The target is the Gsr3887 protein of Gloeobacter violaceus.

Target sequence: MTVNVAPIAEEDQSPQPVWVGPFAAARHLGYACARSMERLRPRMPEGICWVKLNSRTVRYNLDALELWAECQGSPDVWAAAVEELRAQRAARVGVL

Starting minibinder sequence: MKPVSEMSLAEVYREMQRRKRRFRRLYRRRRAEAAGDPARRARIIRYAALFAIHMRYGLRDEGLAHANLRQLLRLTALLRAQ

The two are predicted to dock like this:
């Protein structure tokens, strides 16, 4: 039972990221096809919104995807929101 | 609108959806008005980013719905003042 521990949530018991595959991610965003997620990934920060587990396997952070949907239509709003989330994470780590 | 503390959870979620629609319209107007004013535009964008964050938290956690609605109301007021 060792441990592919995600670095971003080790000590915080707040809602944990729900990592899902491309089909579930696409369905959550209302896309018909999981391949839409391939087109979207370059616009999303790796490590926050998605990770590659290996060369063939991608997982998406469902919480971050919901935020991305709330910013839809405004790339600079998305960038500011991602920066705010990174700042919140850094503040929690700095307190610990 | 009655005080947020007196709202049922169903009322909170309905108000959050209404605020989302109203905020989006106001954001577009304020953003356009701030053309040529980078500092004002940056504030407007940050308010929209914070709005999106509080919208997401309020939808995911019933225990935080009232607190997040209060933040949505505050952010709408800040945006209106731009």
């Amino acid at each position: 039972m060792t441990v592919n521990v995600a670095p971003i949530a080790e000590e915080d018991q707040s809602p944990q990221p729900v990592w899902v595959g491309p089909f579930a991610a696409a369905r959550h965003l209302g896309y018909a096809c999981a391949r839409s997620m391939e087109r979207l990934r370059p616009r999303m920060p790796e490590g926050i919104c998605w990770v590659k587990l290996n060369s063939r396997t991608v997982r998406y952070n469902l919480d971050a995807l919901e935020l991305w949907a709330e910013c839809q239509g405004s790339p600079d709003v998305w960038a500011a929101a991602v920066e705010e989330l990174r700042a919140q994470r850094a503040a929690r780590v700095g307190v610990l | 609108m009655k005080p947020v503390s007196e709202m049922s959870l169903a009322e909170v979620y309905r108000e959050m959806q209404r605020r989302k629609r109203r905020f989006r319209r106001l954001y577009r107007r304020r953003r356009a008005e701030a053309a040529g004013d980078p500092a004002r535009r940056a504030r407007i964008i940050r308010y929209a980013a914070l709005f999106a964050i509080h919208m997401r938290y309020g939808l995911r956690d019933e225990g935080l719905a009232h607190a997040n609605l209060r933040q949505l109301l505050r952010l709408t007021a800040l945006l209106r003042a731009q």

All structures and binding outcomes described here come from computed models of the complex, not from measurements.

The first variant is R31→D/A49→V/R56→H. In the starting binder, R31 forms a salt bridge with target D76, A49 lies against target A80 and A81, and R56 pairs with target D63 while touching L67. The variant is predicted to be a far weaker binder, and no reliable arrangement of the complex emerges. Removing positive charges that face acidic residues and enlarging a tightly placed alanine could each contribute. The starting design remains the current lead.

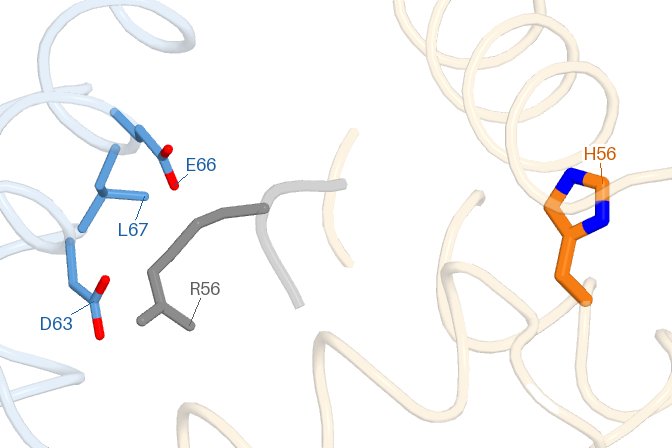
R56→H is laid onto the starting pose near target D63, E66 and L67, with the old side chain gray, the new one orange and target residues blue. These views use one predicted model apiece and draw its polar contacts as dashes; some don't hold up in repeat predictions, and the text doesn't count them.

In I45→V/A49→E/R60→I, the original I45 rests on target D76 and V77, A49 meets the target's two alanines, and R60 bridges to target D63 and E66. Predicted binding is far worse, with no dependable docking, and the lead stands. A glutamate at 49 would put a charge against a nonpolar patch near target E84, although the accompanying substitutions may also matter.

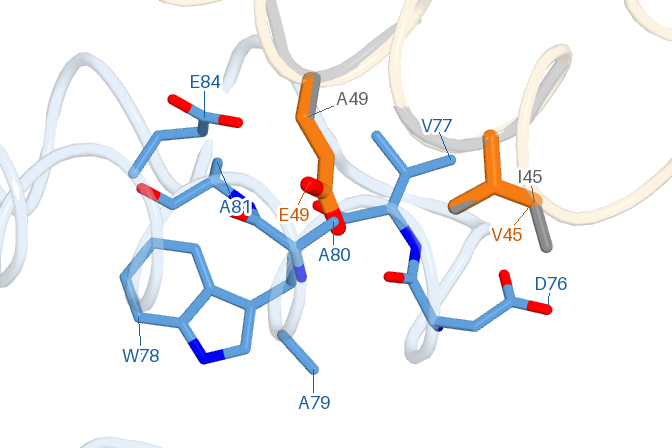
A49→E and I45→V are placed in the starting pose beside target D76, V77, A80, A81 and E84.

A49→Y alters only the binder methyl group that faces target A80 and A81. It makes the modelled interaction far weaker, leaves the binder without a credible placement, and is discarded. Alanines facing one another let helices approach closely, so an aromatic ring probably has nowhere to go. Crowding here could also explain the two preceding results.

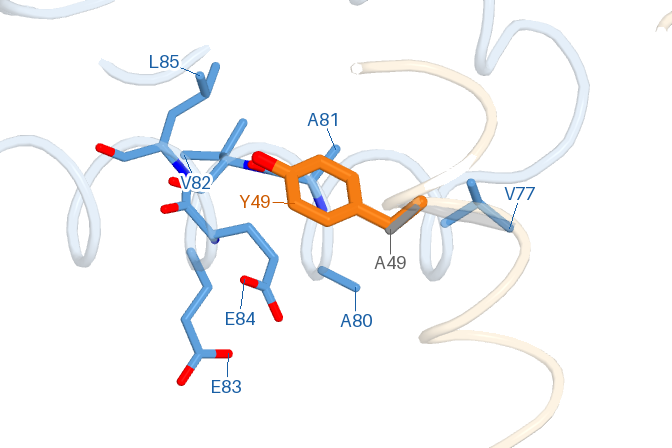
A49→Y is overlaid on the starting pose, with target V77, A80, A81 and E84 nearby.

R46→F/L50→T/R60→E replaces the binder's R46 and L50, which both touch target E84, the arginine through a salt bridge, along with R60, the partner of target D63 and E66. This binder is expected to stick far less well than the lead, and its position is unresolved. Neutralizing one arginine and reversing the charge of another plausibly spoils the match to an acidic surface. The lead is unchanged.

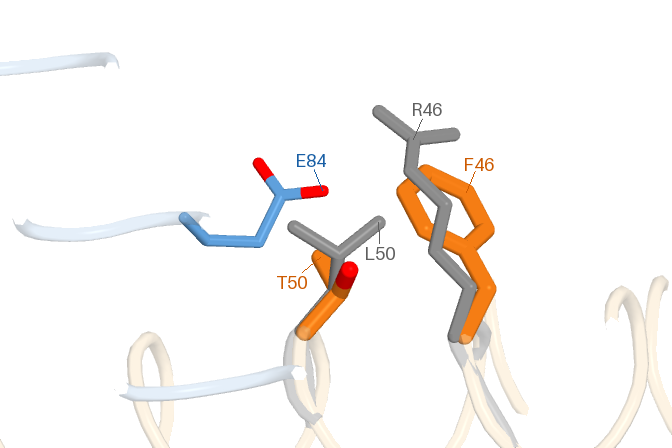
R46→F and L50→T are shown in the starting pose next to target E84.

K20→L/A48→L/M55→L affects binder residues K20 and M55, which meet target E70 by a salt bridge and by packing respectively, and A48, which sits against target V77. The result is a far weaker predicted binder with no trustworthy pose, so it is set aside. Leucine cannot replace the lysine's charge and may be too bulky at 48, but these effects cannot be separated.

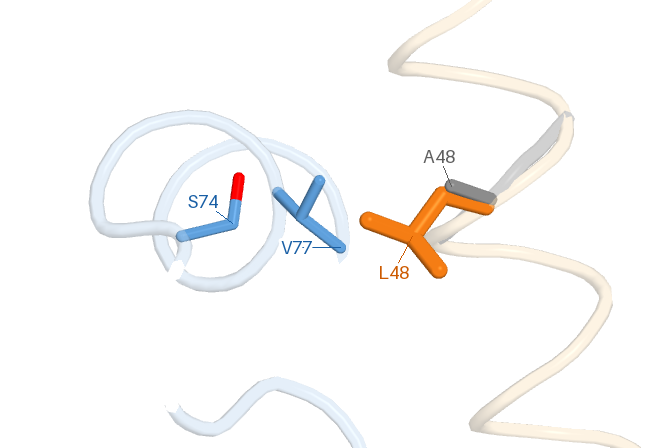
A48→L is superimposed on the starting pose alongside target S74 and V77.

K20→E/R56→D/R60→Q removes the binder's positive charges opposite target E70, D63 and E66. Predicted binding is essentially unaffected, and the starting design stays the lead. The binder, however, docks differently: D56 pairs with target R92, while E20 and Q60 find no lasting partner. The tie therefore seems to reflect an alternative binding mode and does not show that the original pose tolerates these changes.

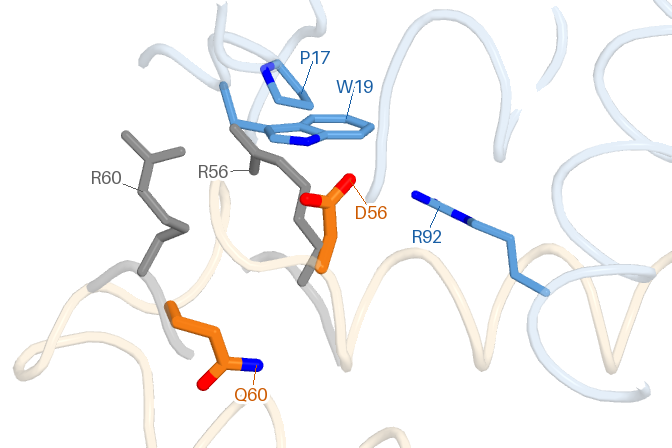
R56→D and R60→Q appear with target P17, W19 and R92, the earlier binder being laid onto the new pose.

N68→K changes a residue in the binder's third helix that has no consistent contact with the target. The predicted interaction becomes stronger, and this variant is now the current lead. K68 lies against target I8 and the pose shifts, so that binder R24 pairs with target E70, binder Q71 hydrogen-bonds to the backbone of target A6, and binder L75 meets target V5. Lysine's long hydrocarbon stem may help recruit the target's N-terminal segment, extending the interface.

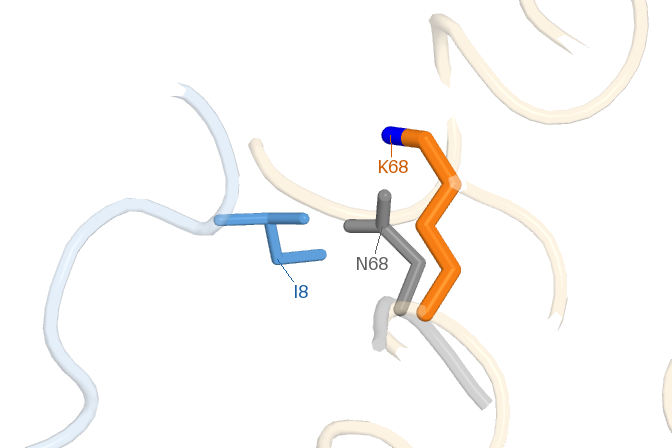
N68→K is shown beside target I8, with the earlier binder laid onto the new pose.

L50→E replaces a binder leucine that now touches both V5 and E84 of the target. The variant is expected to stick less well than the lead and is dropped. E50 holds no contact, the pose moves, and the binder loses the links from R46 to target E84, Q71 to target A6 and L75 to target V5. A carboxylate is probably repelled by E84 and offers little to a valine.

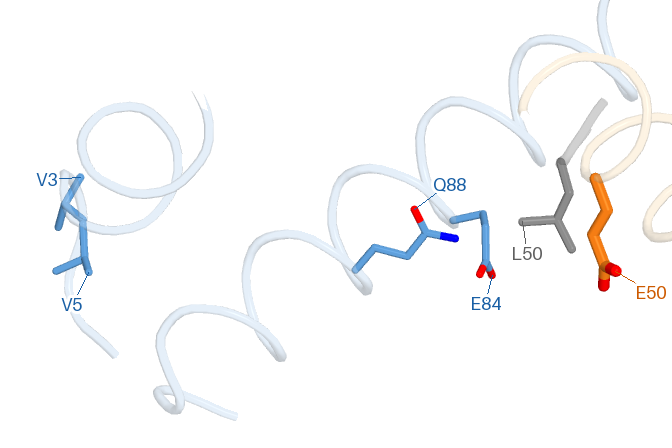
L50→E is seen among target V3, V5, E84 and Q88.

E62→P/Q71→K/L73→I lies in the binder's third helix. Of the original residues, only Q71 engages the target, touching V5 and I8 and bonding to the backbone of A6. The variant is a weaker binder in the model and is not kept. None of the new residues holds a contact, and in the shifted pose binder R24 and L75 part from target E70 and V5. Losing the glutamine is the most direct explanation, though it is not tested alone.

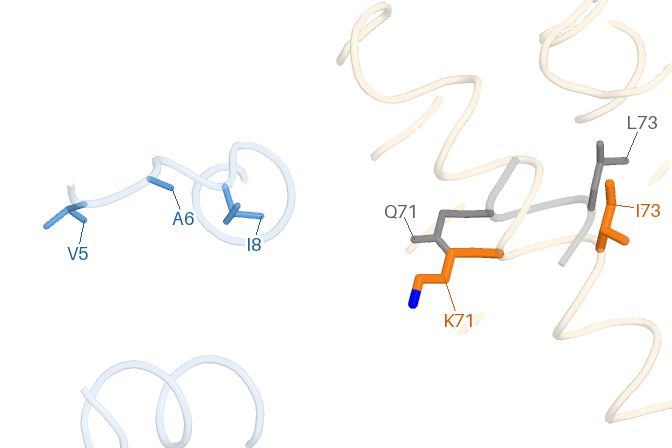
Q71→K and L73→I are shown with target V5, A6 and I8.

I45→V/R46→M/F51→Y changes the binder's contact with target D76 and V77, its salt bridge to target E84, and a phenylalanine that only grazes target E70. Computed binding is far worse, no convincing complex forms, and the lead holds. Both I45→V and the loss of R46 have appeared in earlier unfavorable combinations, which casts suspicion on each without isolating either.

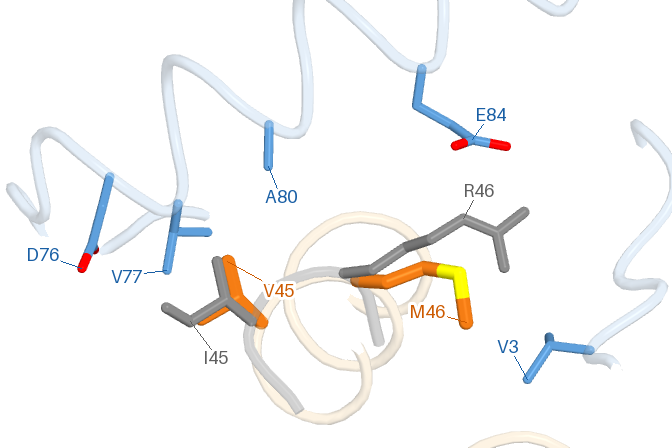
R46→M and I45→V are set in the lead's pose near target D76, V77, A80 and E84.

In R28→K/A49→V/L50→V, the binder's R28 has no regular partner, A49 faces target A80 and A81, and L50 touches target V5 and E84. The modelled interaction is far weaker, with the docking uncertain, and the variant is discarded. Valine branches close to the backbone, so it may crowd the alanine site while lacking leucine's reach at 50.

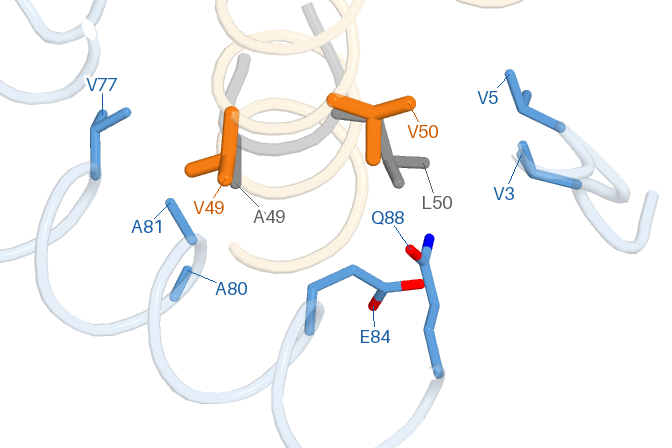
A49→V and L50→V are laid onto the lead's pose beside target V5, A80, A81 and E84.

Y13→R/A52→F/E62→P combines two binder positions that make no sustained contact with A52, which lies against target E70 and C71. This binder is predicted to stick far better and becomes the current lead. F52 rests on target E70 and V77, while R13 and P62 stay out of contact. As the pose shifts, binder R24 bonds to the backbone of target E70, I53 reaches target L67, and R56 settles against target D63. Binder R24 lets go of target Q72, and binder Q71 and L75 release target A6 and V5.

The ring plausibly fills space that alanine left empty. Credit still belongs to the combination, since the other substitutions could act through the binder's fold or overall charge.

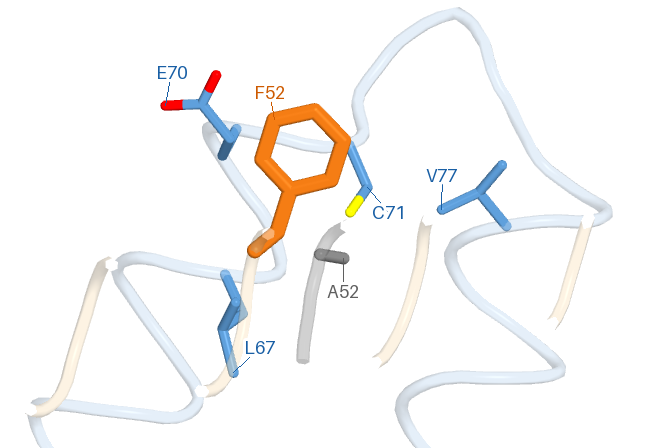
A52→F is shown among target L67, E70, C71 and V77.

R24→M/F52→S/I53→E replaces the binder arginine that grips target E70, the newly introduced ring, and an isoleucine surrounded by target L67, A81, E84 and L85. The variant is a far weaker predicted binder with no well-defined pose, and the lead is retained. Small or charged side chains at 52 and 53 would be poor partners for this largely nonpolar center, and methionine cannot reproduce the salt bridge.

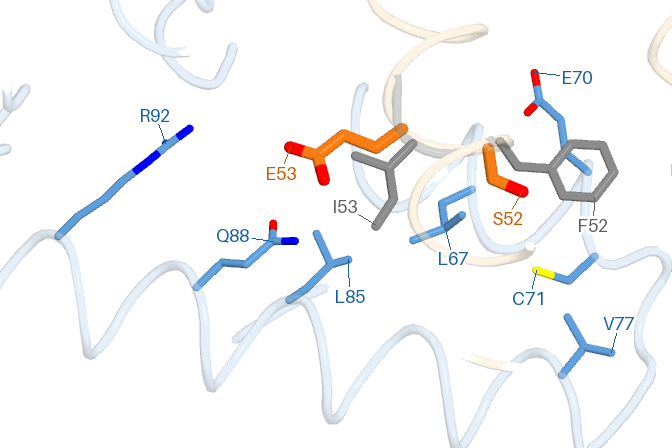
I53→E and F52→S are drawn with target L67, E70, V77 and L85.

Y57→F/D61→N/L78→M alters a binder tyrosine that touches target S14, P15 and D63 and hydrogen-bonds to target Q88. Binder D61 and L78 merely brush target P15 and I8, respectively. Binding is predicted to be worse, so the lead stands. F57 keeps only S14, and M78 makes no contact. N61 lies against target P15, but binder L64 leaves it. The missing hydroxyl is a likely cause, because phenylalanine cannot form the bond to Q88.

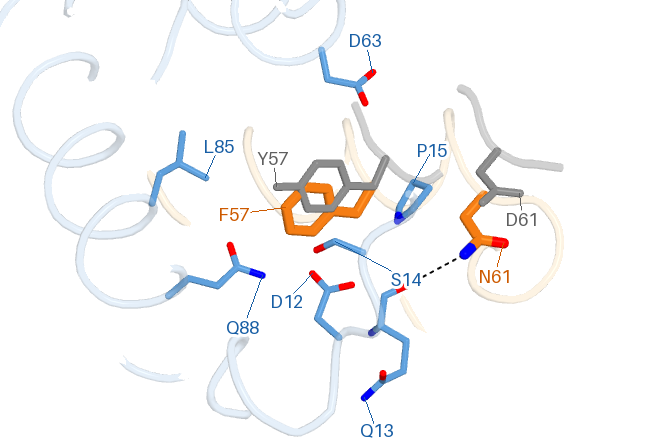
Y57→F and D61→N appear near target S14, P15, D63 and Q88.

Y57→R changes that same binder tyrosine alone, between the target's S14–P15 loop and Q88. It makes the predicted interaction far weaker and is not adopted. R57 still hydrogen-bonds to Q88 but loses the packing. The pose shifts, separating binder R56 from target D63 and binder R60 from the backbone of target Q16. The hydrogen bond alone thus appears insufficient without the ring.

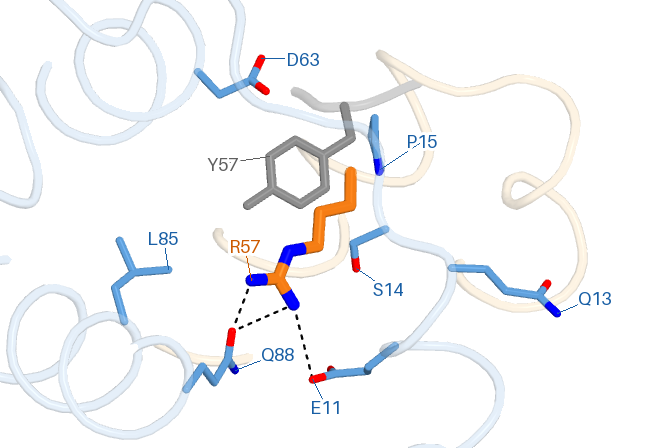
Y57→R is shown with target S14, P15, D63, L85 and Q88.

L78→A trims a binder leucine that makes only glancing contact with target I8. The variant is expected to stick about as well as the lead, which stays in place. A78 has no stable contact, suggesting that this peripheral side chain contributes little.

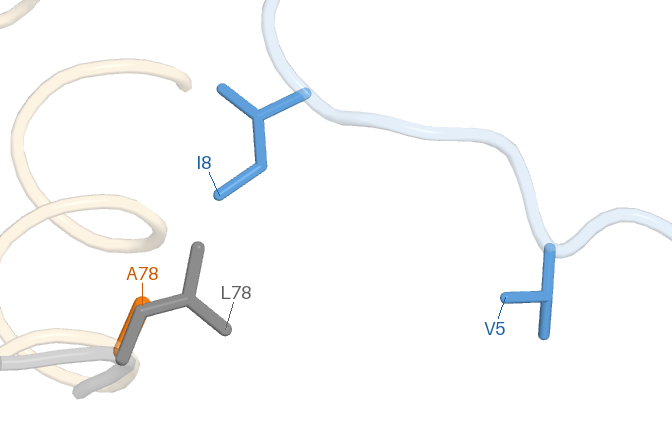
L78→A is seen beside target V5 and I8.

I45→L/Y57→H/L78→D changes the binder isoleucine on target D76 and V77, the tyrosine reaching from the target loop to Q88, and the leucine near target I8. The variant is a weaker binder by prediction and is not kept. L45 preserves its contacts and D78 has none, while H57 retains S14 and P15 but misses D63 and Q88. Binder R41 gains a salt bridge to target D76, but binder R56 loses target D63. Histidine's shorter reach is a plausible cause, consistent with the other substitutions at 57.

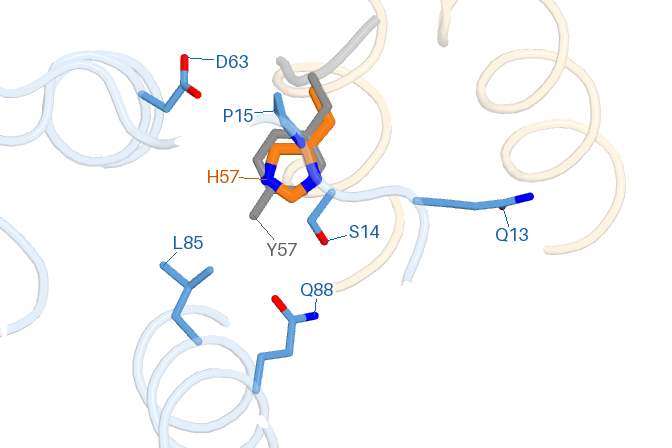
Y57→H is shown among target S14, P15, D63 and Q88.

The best design overall carries N68→K together with Y13→R/A52→F/E62→P. It is predicted to bind far better than the starting design, and its interface is modelled with confidence.

Final sequence: MKPVSEMSLAEVRREMQRRKRRFRRLYRRRRAEAAGDPARRARIIRYAALFFIHMRYGLRDPGLAHAKLRQLLRLTALLRAQ

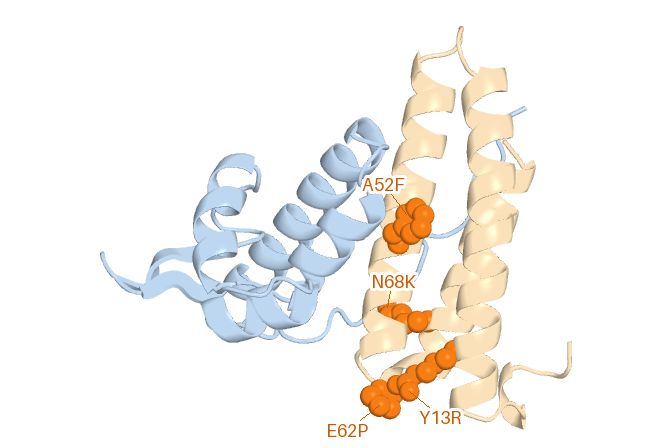
The whole final complex is shown with the target pale blue, the binder pale orange and the side chains that differ from the start as orange spheres.

The predictions favor a binder whose second helix fits closely against the target's helices, with side chains sized to each site. Alanine suits position 49 opposite target A80 and A81, and is the cautious choice at 48 opposite V77. Larger nonpolar residues suit 45, 50 and 53, and the best design has phenylalanine at 52, against target E70 and V77. At 57, tyrosine is preferred, apparently because it combines a ring for the target's S14–P15 loop with a hydroxyl that reaches Q88.

Around this center, the favored pose matches positive binder residues to target acids: K20 and R24 to E70, R31 to D76, R46 to E84, and R56 and R60 to D63. Lysine is favored at 68, where it finally bonds to the backbone of target Q13, while position 78 tolerates trimming. The models argue most clearly against bulk at 49, negative charge at 50 and replacing Y57, and more tentatively against polar residues at 52 and 53 or stripping away the surrounding positive charges.